Designing a minibinder against a Burkholderia chemotaxis protein

A methionine, with its flexible, sulfur-bearing side chain, sits on a helix in the middle of the site considered here. The target is a chemotaxis protein from Burkholderia, possibly a single domain of it, and the site spans two helices and a short strand. All structures and binding effects described below are computed, and none has been measured.

Target sequence: MANPSNVRELPKTNPTIEDLMDLMDELDTRLSGIGNLARVCADIAGDKQGGTVQVDVAAMSGTMSFFAAEIASARISITDIYQSVGALRHGR

Starting binder, 88 residues: MITVKDGILTIDLDEEMAEALKELRKAVDEGGSPEEILKRLKGVFGPFLYALKKKRDDDDDDDDDIDRLIDKAQDLYEALAEFIAENN

Structure prediction before any mutation:
Amino acid sequence: MANPSNVRELPKTNPTIEDLMDLMDELDTRLSGIGNLARVCADIAGDKQGGTVQVDVAAMSGTMSFFAAEIASARISITDIYQSVGALRHGR
Amino acid sequence: MITVKDGILTIDLDEEMAEALKELRKAVDEGGSPEEILKRLKGVFGPFLYALKKKRDDDDDDDDDIDRLIDKAQDLYEALAEFIAENN
Repeated sequence: MANPSNVRELPKTNPTIEDLMDLMDELDTRLSGIGNLARVCADIAGDKQGGTVQVDVAAMSGTMSFFAAEIASARISITDIYQSVGALRHGR
Repeated sequence: MITVKDGILTIDLDEEMAEALKELRKAVDEGGSPEEILKRLKGVFGPFLYALKKKRDDDDDDDDDIDRLIDKAQDLYEALAEFIAENN
């Protein structure tokens, strides 16, 4: 089934189960990415166990900002999922 | 111990911080829930934020890099705390 409309749609008033699965996949991908990035940071720091870690201030600041933004986006995704579940229960 | 010099952040990892990092790696490797992973991440950045603020207070803050690090660490800590509280 072709998607004849803009793929950058606003929240749907009548989502399908497939729409909900897509939202859940997006959330899962985002949370996995956060976890994997955190793991990479921990592995780099782990090579210095019991010692001293040196990191560029700009890189650390940027990394913390990225984590904060991704966590905020995950909260938005969860809200979108709740809205879609509500619509499915009441309108479908 | 935290120092900032010439745009480089230096962190002396004590046993507590090293253990927090190990727990984070373990949670990711074992496929922990999003809540568990974020709790472990908060467990790393909470003490980090505290150490940054103490460094600023002890040094009569004259370093824009310390202020920037505190601002971003505060943002991250708050985002973690809010996510965890909402998804209890």

The binder's second strand pairs with the target's strand around Val53 and Val55. Its first helix lies against the target's Gly35 to Ala45, while its second and third helices cover the stretch from Val57 to Ile78, including the central methionine, Met64. Every mutation is in the binder, and each variant is made from and compared with the working design, the best found up to that point.

Variant 1. Ile11 to Gln with Asp29 to Phe ranks worse than the starting design, which is kept. Strand residue 11 retains its backbone hydrogen bond to the target's Val53, but the binder's Leu9 stops packing against the target's Val55 and Met60. In the first helix, Phe29 rests on the target's Arg39 where aspartate made a salt bridge. Either a disturbed strand or the missing charge pair could be responsible.

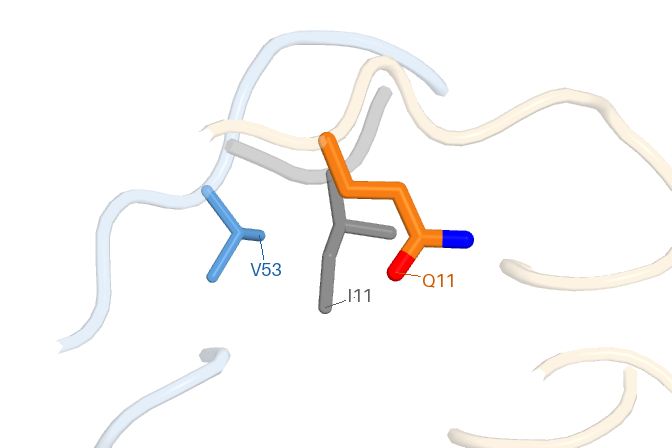
Ile11 to Gln beside the target's Val53, with the old side chain in gray, the new one in orange and target residues in blue. Dashes in these pictures mark polar contacts in a single prediction; the text goes by what most predictions agree on, which may be fewer bonds.

Variant 2. With Leu9 to Phe, Leu13 to Gln, Lys72 to Met and Ala79 to Gly, predicted binding is greatly reduced. No reliable complex emerges, so only the old contacts can be read. Leu9 and Leu13 lay against the target's strand, and Lys72 and Ala79 against its Met64 helix. A bulkier strand residue or a helix-weakening glycine might be harmful, but the causes cannot be separated.

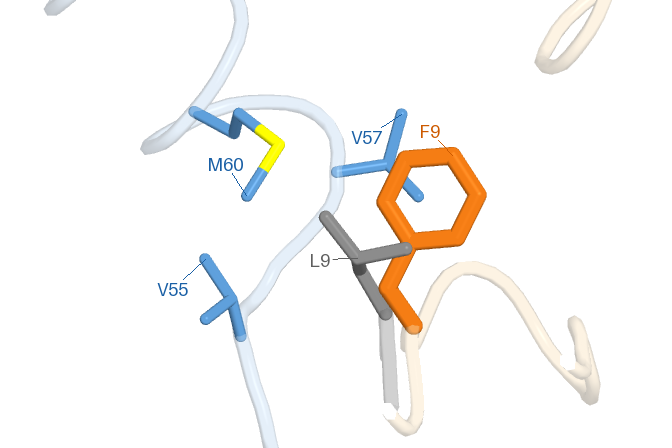
Leu9 to Phe with the target's Val55, Val57 and Met60.

Variant 3. Ala79 to Thr and Glu82 to Val improve predicted binding, and both enter the working design. In the third helix, Thr79 touches the target's Ile71, whereas alanine also touched Ala68. Val82 gives up a salt bridge with the target's Arg75 and packs against it instead. Arginine's hydrocarbon stem can suit a nonpolar neighbour, and the binder's Glu86 is still there to pair with its charge.

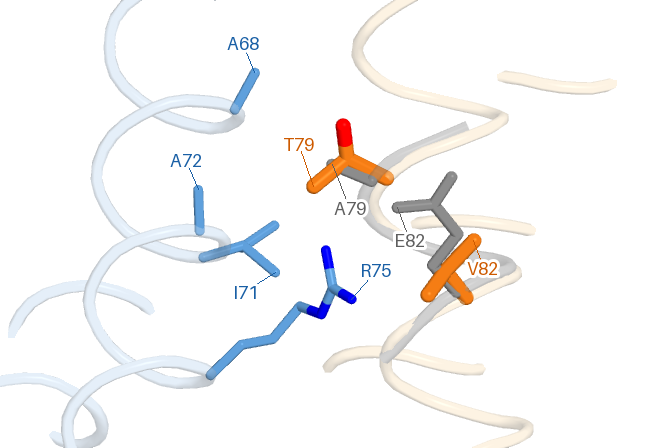
Ala79 to Thr and Glu82 to Val near the target's Ala68, Ile71 and Arg75.

Variant 4. The combination of Leu13 to Met, Lys22 to Ser and Val28 to Thr scores above the working design and replaces it. Like leucine, Met13 in the loop after the strand hydrogen-bonds through its backbone to the target's Gly51 and packs on Gly51 and Val53. Thr28 keeps valine's contact with the target's Arg39, and position 22 has no lasting contact in either form. These contacts do not explain the gain.

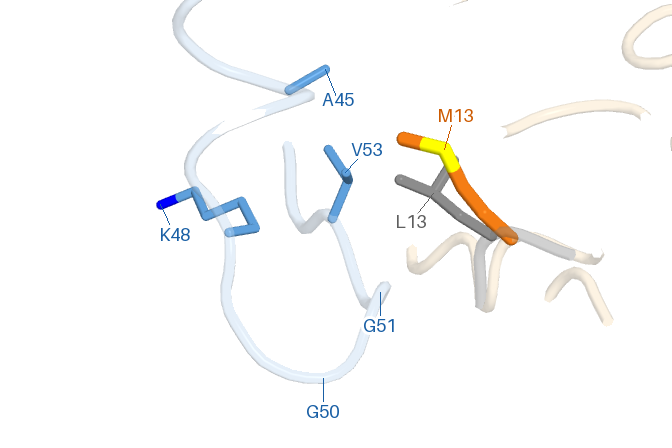
Leu13 to Met among the target's Ala45, Lys48, Gly50, Gly51 and Val53.

Variant 5. Leu21 to Phe, Arg25 to Lys and Asp71 to Glu give a variant that is inferior by the score. Phe21 covers the target's Ala42 and Ala45 as leucine did, and binder position 71 stays off the interface. Arg25 had packed on the target's Ala42 and formed salt bridges with Asp43 and Asp47, but lysine keeps only the Asp43 bridge. Losing arginine's broad guanidinium group is a plausible cause.

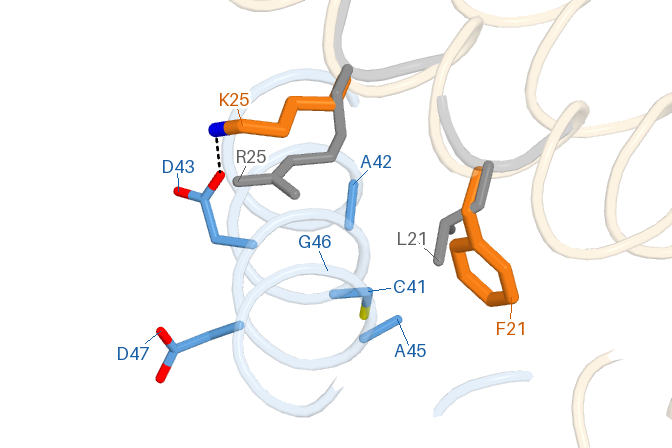
Arg25 to Lys and Leu21 to Phe facing the target's Ala42, Asp43, Ala45 and Asp47.

Variant 6. Asp12 to Gln, Ala18 to Ser, Leu21 to Phe and Arg40 to Ala together rank better, and all are carried forward. Gln12 only grazes the target's Gly51 and Thr52, where aspartate hydrogen-bonded to Thr52. Phe21 sits on the target's Ala45, and binder positions 18 and 40 make no steady contact. The binder's Thr10, Thr28 and Ile37 gain packing on the target's Thr52, Ala38 and Gly35, respectively, although Arg25 loses its bridge to the target's Asp47. The binder may be better seated, but no single mutation can take the credit.

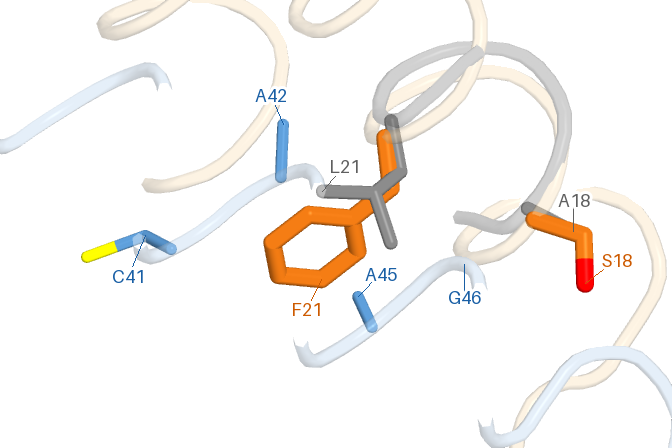
Leu21 to Phe and Ala18 to Ser near the target's Cys41, Ala42, Ala45 and Gly46.

Variant 7. Ile8 to Val with Leu76 to Gln scores far below the working design. On the strand, Val8 keeps contact with the target's Gln54 but not Asp56. In the third helix, Leu76 had packed on the target's Met64, Phe67 and Ala68. Glutamine loses Met64, though it adds a hydrogen bond to the Ala68 backbone, and the binder's Leu38 leaves the target's Ile71. A polar amide probably fits this oily patch poorly.

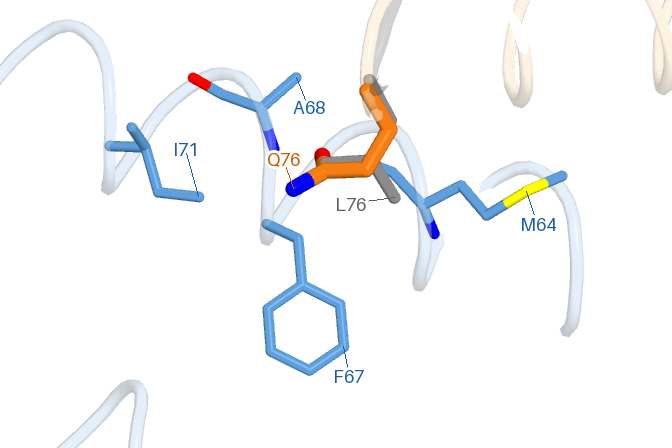
Leu76 to Gln against the target's Met64, Phe67, Ala68 and Ile71.

Variant 8. Predicted binding is reduced by Gln12 to Glu, Leu24 to Phe and Asp29 to Asn. Residue 12 remains marginal to the interface. Phe24 reaches the target's Ala38 as well as Ala42, but the binder's Met13 and Thr10 lose packing along the target's strand, perhaps because the ring shifts the fit. Neutral Asn29 escapes the like charge of the target's Asp43 but forfeits the salt bridge to Arg39.

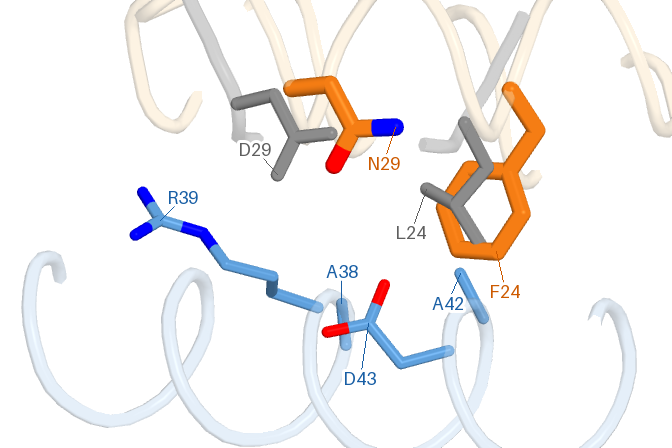
Leu24 to Phe and Asp29 to Asn opposite the target's Ala38, Arg39, Ala42 and Asp43.

Variant 9. Gln12 to Glu, Asp65 to Ser and Val82 to Ile leave predicted binding essentially unchanged, and none is adopted. Glu12 still just brushes the target's Gly51 and Thr52, Ser65 has a lighter contact with the target's Val57 than aspartate did, and Ile82 packs on the target's Arg75 as valine did. These positions seem to have some latitude, which also makes Glu12 an unlikely cause of the loss in variant 8.

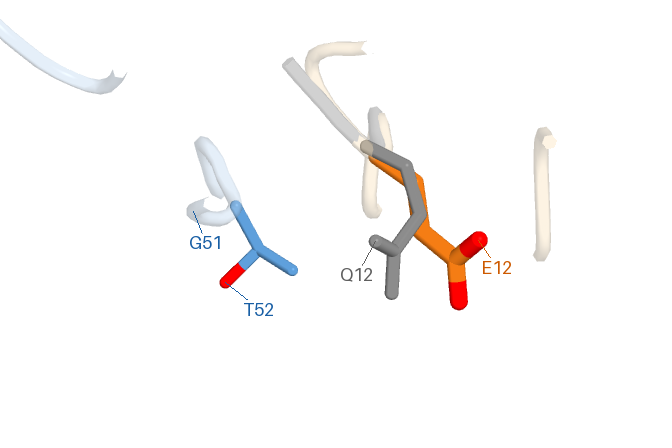
Gln12 to Glu beside the target's Gly51 and Thr52.

Variant 10. Gly7 to Trp, Thr10 to Leu and Phe83 to Tyr rank far worse. The complex cannot be modelled with confidence. Gly7 had made a backbone hydrogen bond to the target's Val57, Thr10 had hydrogen-bonded to its Gln54, and Phe83 had packed among its Ile71, Ala74, Arg75 and Ile78. Crowding the loop, removing threonine's hydroxyl or adding one to a packed ring could each be costly.

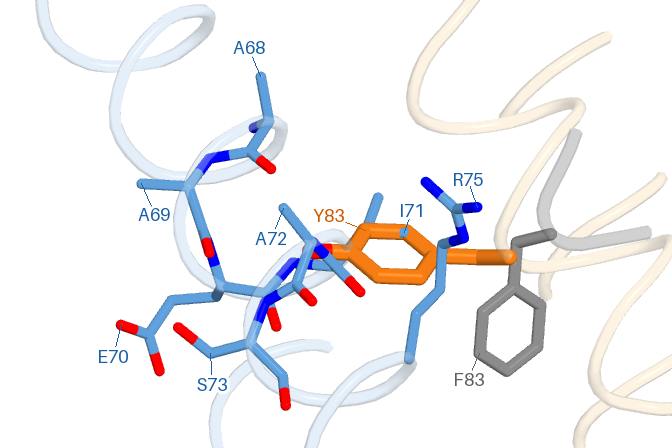
Phe83 to Tyr, laid onto the earlier design's pose, near the target's Ile71, Ala72 and Arg75.

Variant 11. With Asp57 to Ala and Lys72 to Phe, the design ranks about the same, and the working design stands. Binder position 57 has no persistent contact. Phe72 packs on the target's Ser61 and Met64, as lysine did, and adds Ser65. The lysine's charge therefore appears dispensable, and the extra contact brings no evident benefit.

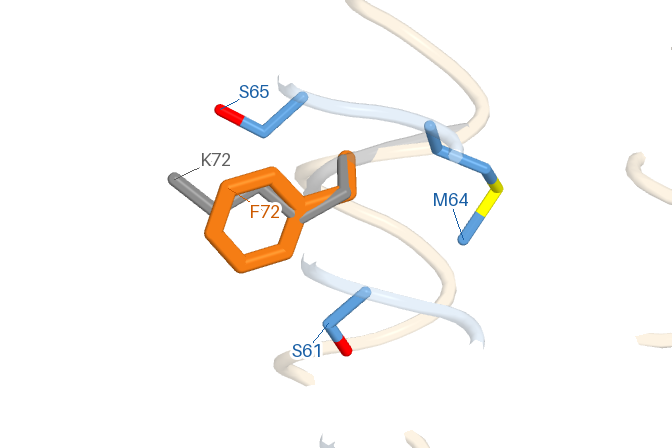
Lys72 to Phe over the target's Ser61, Met64 and Ser65.

Variant 12. The set Leu9 to Phe, Phe21 to Leu, Arg68 to Met and Lys72 to Ser is much inferior by the score. Each new residue keeps its predecessor's target partners: Val55 and Met60 for Phe9, Ala45 for Leu21, Ser61 for Met68, and Ser61 and Met64 for Ser72. Ser72 even adds hydrogen bonds to the target's Ser61 and Ser65. However, the binder's Thr28 and Ile37 lose the packing gained in variant 6. The contacts leave the size of the drop unexplained, though Phe9 also featured in variant 2.

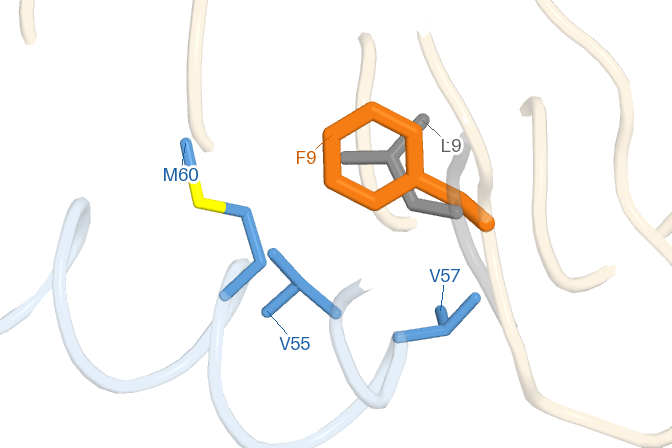
Leu9 to Phe in contact with the target's Val55 and Met60, with Val57 nearby.

Variant 13. Ile11 to Gln, Leu24 to Lys, Lys72 to Ile and Ala73 to Tyr sharply reduce predicted binding. There is no trustworthy pose to inspect. Ile11 had paired with the target's Val53, Leu24 had rested on its Ala42, and both Lys72 and Ala73 had touched its Met64. A charge at 24 or a large ring at 73 may disrupt close packing, and Gln11 was already suspect from variant 1.

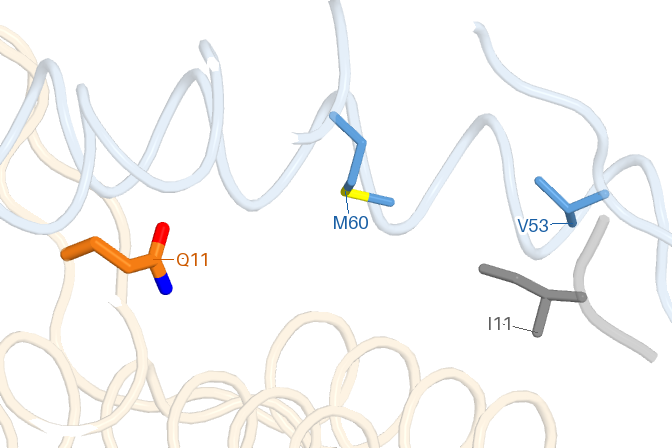
Ile11 to Gln, laid onto the earlier design's pose, with the target's Val53 and Met60.

Variant 14. Asp58 to Ala and Asp67 to Asn score about level with the working design and are not retained. These binder residues, in the second and third helices, make no regular contact with the target before or after mutation. Removing their negative charges appears to matter little.

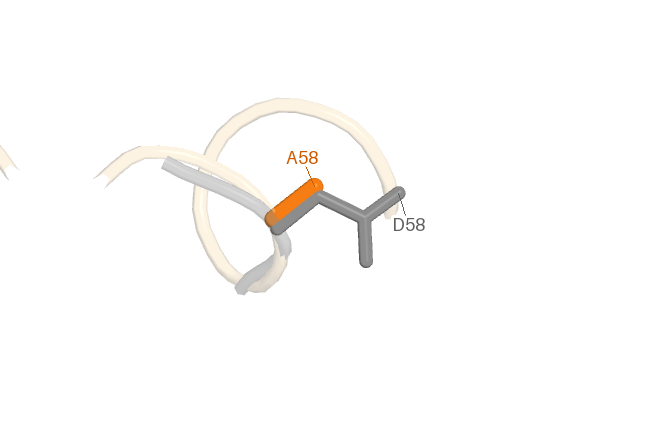
Asp58 to Ala, with no target residue close enough to be drawn.

Variant 15. Val4 to Leu, Leu9 to His and Thr10 to Ala score far below the working design. The prediction yields no dependable arrangement of the two chains. Val4, in the first strand, had only skimmed the target's Val57. The likelier trouble is in the second strand, where histidine replaces a leucine that packed on the target's Val55 and Met60, and alanine cannot make threonine's side-chain hydrogen bond to the target's Gln54.

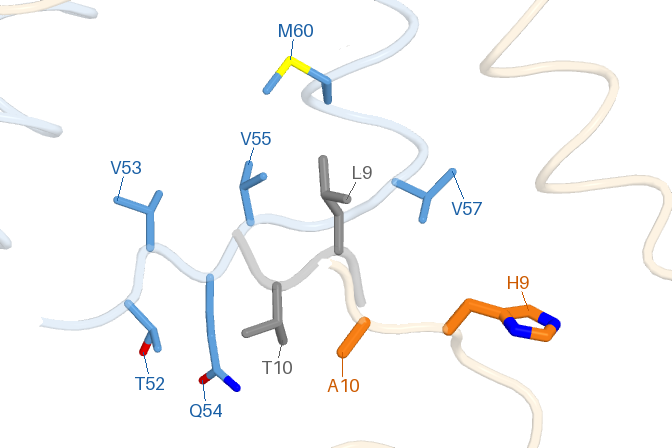
Leu9 to His and Thr10 to Ala, laid onto the earlier design's pose, along the target's Thr52 to Val55, Val57 and Met60.

Variant 16. Predicted binding is about unchanged by Leu38 to Ile and Leu69 to Ile, so the leucines stay. Ile38 in the second helix preserves the contact with the target's Ile71. Ile69 in the third still packs on the target's Met60 and trades Val57 for Met64. Both positions seem to accept a different shape when size and hydrophobicity are conserved.

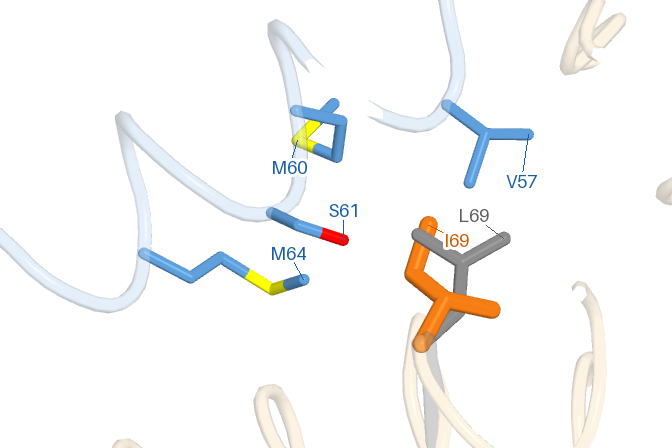
Leu69 to Ile among the target's Val57, Met60, Ser61 and Met64.

Variant 17. Arg25 to Lys, Leu76 to Thr and Val82 to Glu rank far worse. Lys25 keeps the salt bridge to the target's Asp43 but leaves Ala42, and Glu82 restores the original bridge to the target's Arg75. Thr76 hydrogen-bonds to the backbone of the target's Met64, yet loses leucine's packing on Met64, Phe67 and Ala68. As in variant 7, the binder's Thr28, Ile37 and Leu38 also lose contacts, suggesting that Leu76 supports the surrounding interface.

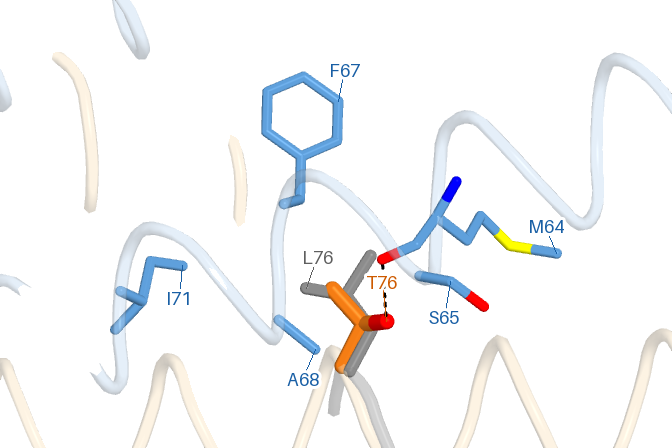
Leu76 to Thr facing the target's Met64, Phe67 and Ala68.

Variant 18. The pair Ile8 to Val and Leu24 to Phe is inferior by the score. Val8 only glances off the target's strand, where isoleucine packed on Gln54 and Asp56. Phe24 again adds the target's Ala38, and again the binder's Thr10 and Met13 lose packing on the target's Thr52 and Val53. This repetition of variant 8 suggests that a ring at 24 gains local contact at the strand's expense, though Val8 may contribute.

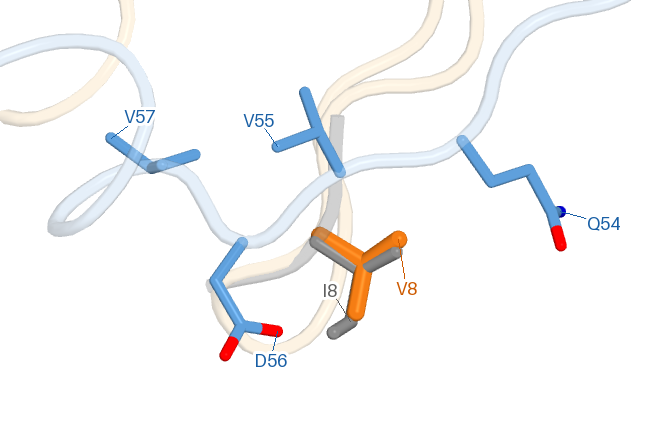
Ile8 to Val alongside the target's Gln54, Val55, Asp56 and Val57.

Variant 19. Leu69 to Lys with Val82 to Ala greatly reduces predicted binding. Lys69 keeps the target's Val57 but leaves Met60 for Ala58 and Ser61, and the binder's Leu9 loses the target's Val55. Ala82 no longer holds contact with the target's Arg75. Since isoleucine was tolerated at both positions, the loss of nonpolar bulk is a reasonable explanation, with a charge beside Met60 especially suspect.

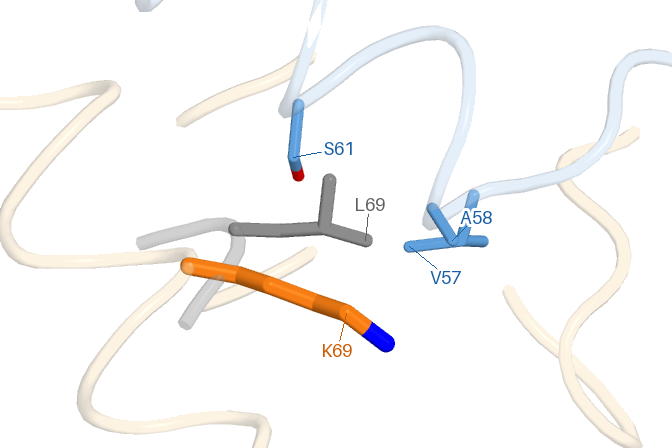
Leu69 to Lys near the target's Val57, Ala58 and Ser61, with the old binder laid onto the new pose.

The best design overall is variant 6, which also carries the mutations of variants 3 and 4. It ranks far better than the starting design, and its interface is predicted with confidence.

Final sequence: MITVKDGILTIQMDEEMSEAFSELRKATDEGGSPEEILKALKGVFGPFLYALKKKRDDDDDDDDDIDRLIDKAQDLYETLAVFIAENN

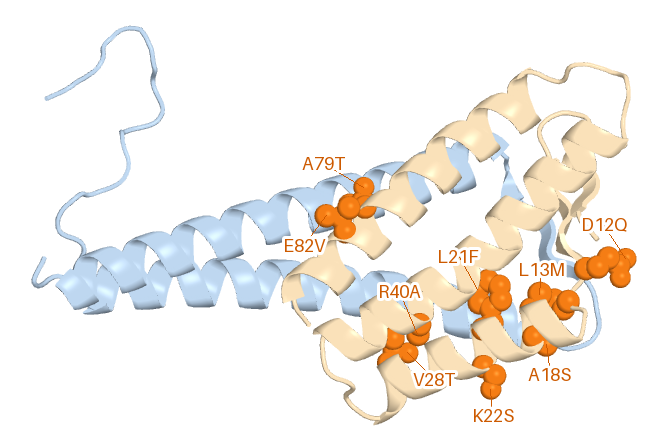
The whole final complex, with the target in pale blue, the binder in pale orange and side chains that differ from the start as orange spheres.

The predictions favor a binder that pairs a strand with the target's Gly51 to Val57 and covers the adjoining helices with nonpolar side chains. Because mutations came in groups, the preferences at single positions are inferences. Along the binder's strand, the favored residues are Ile8, Leu9 against the target's Val55 and Met60, Thr10 hydrogen-bonded to the target's Gln54, and Ile11. Every variant that altered one of these ranks worse.

The target's surface of Met60, Met64, Phe67 and Ile71 is best matched by leucine at binder position 76 and leucine or isoleucine at 38 and 69, with Phe45, Phe48 and Phe83 completing the cover. Beside the target's Arg75, the predictions favor valine or isoleucine at binder position 82, with Glu86 supplying the counter-charge. On the target's other helix, they favor the binder's Leu24 against Ala42, Arg25 paired with Asp43, and Asp29 paired with Arg39.

The changes to avoid are polar or charged residues at binder positions 9, 11, 69 and 76, and aromatic rings at 9 and 24. In these models, variants that give up nonpolar packing at position 76 rank far worse even when a new hydrogen bond takes its place.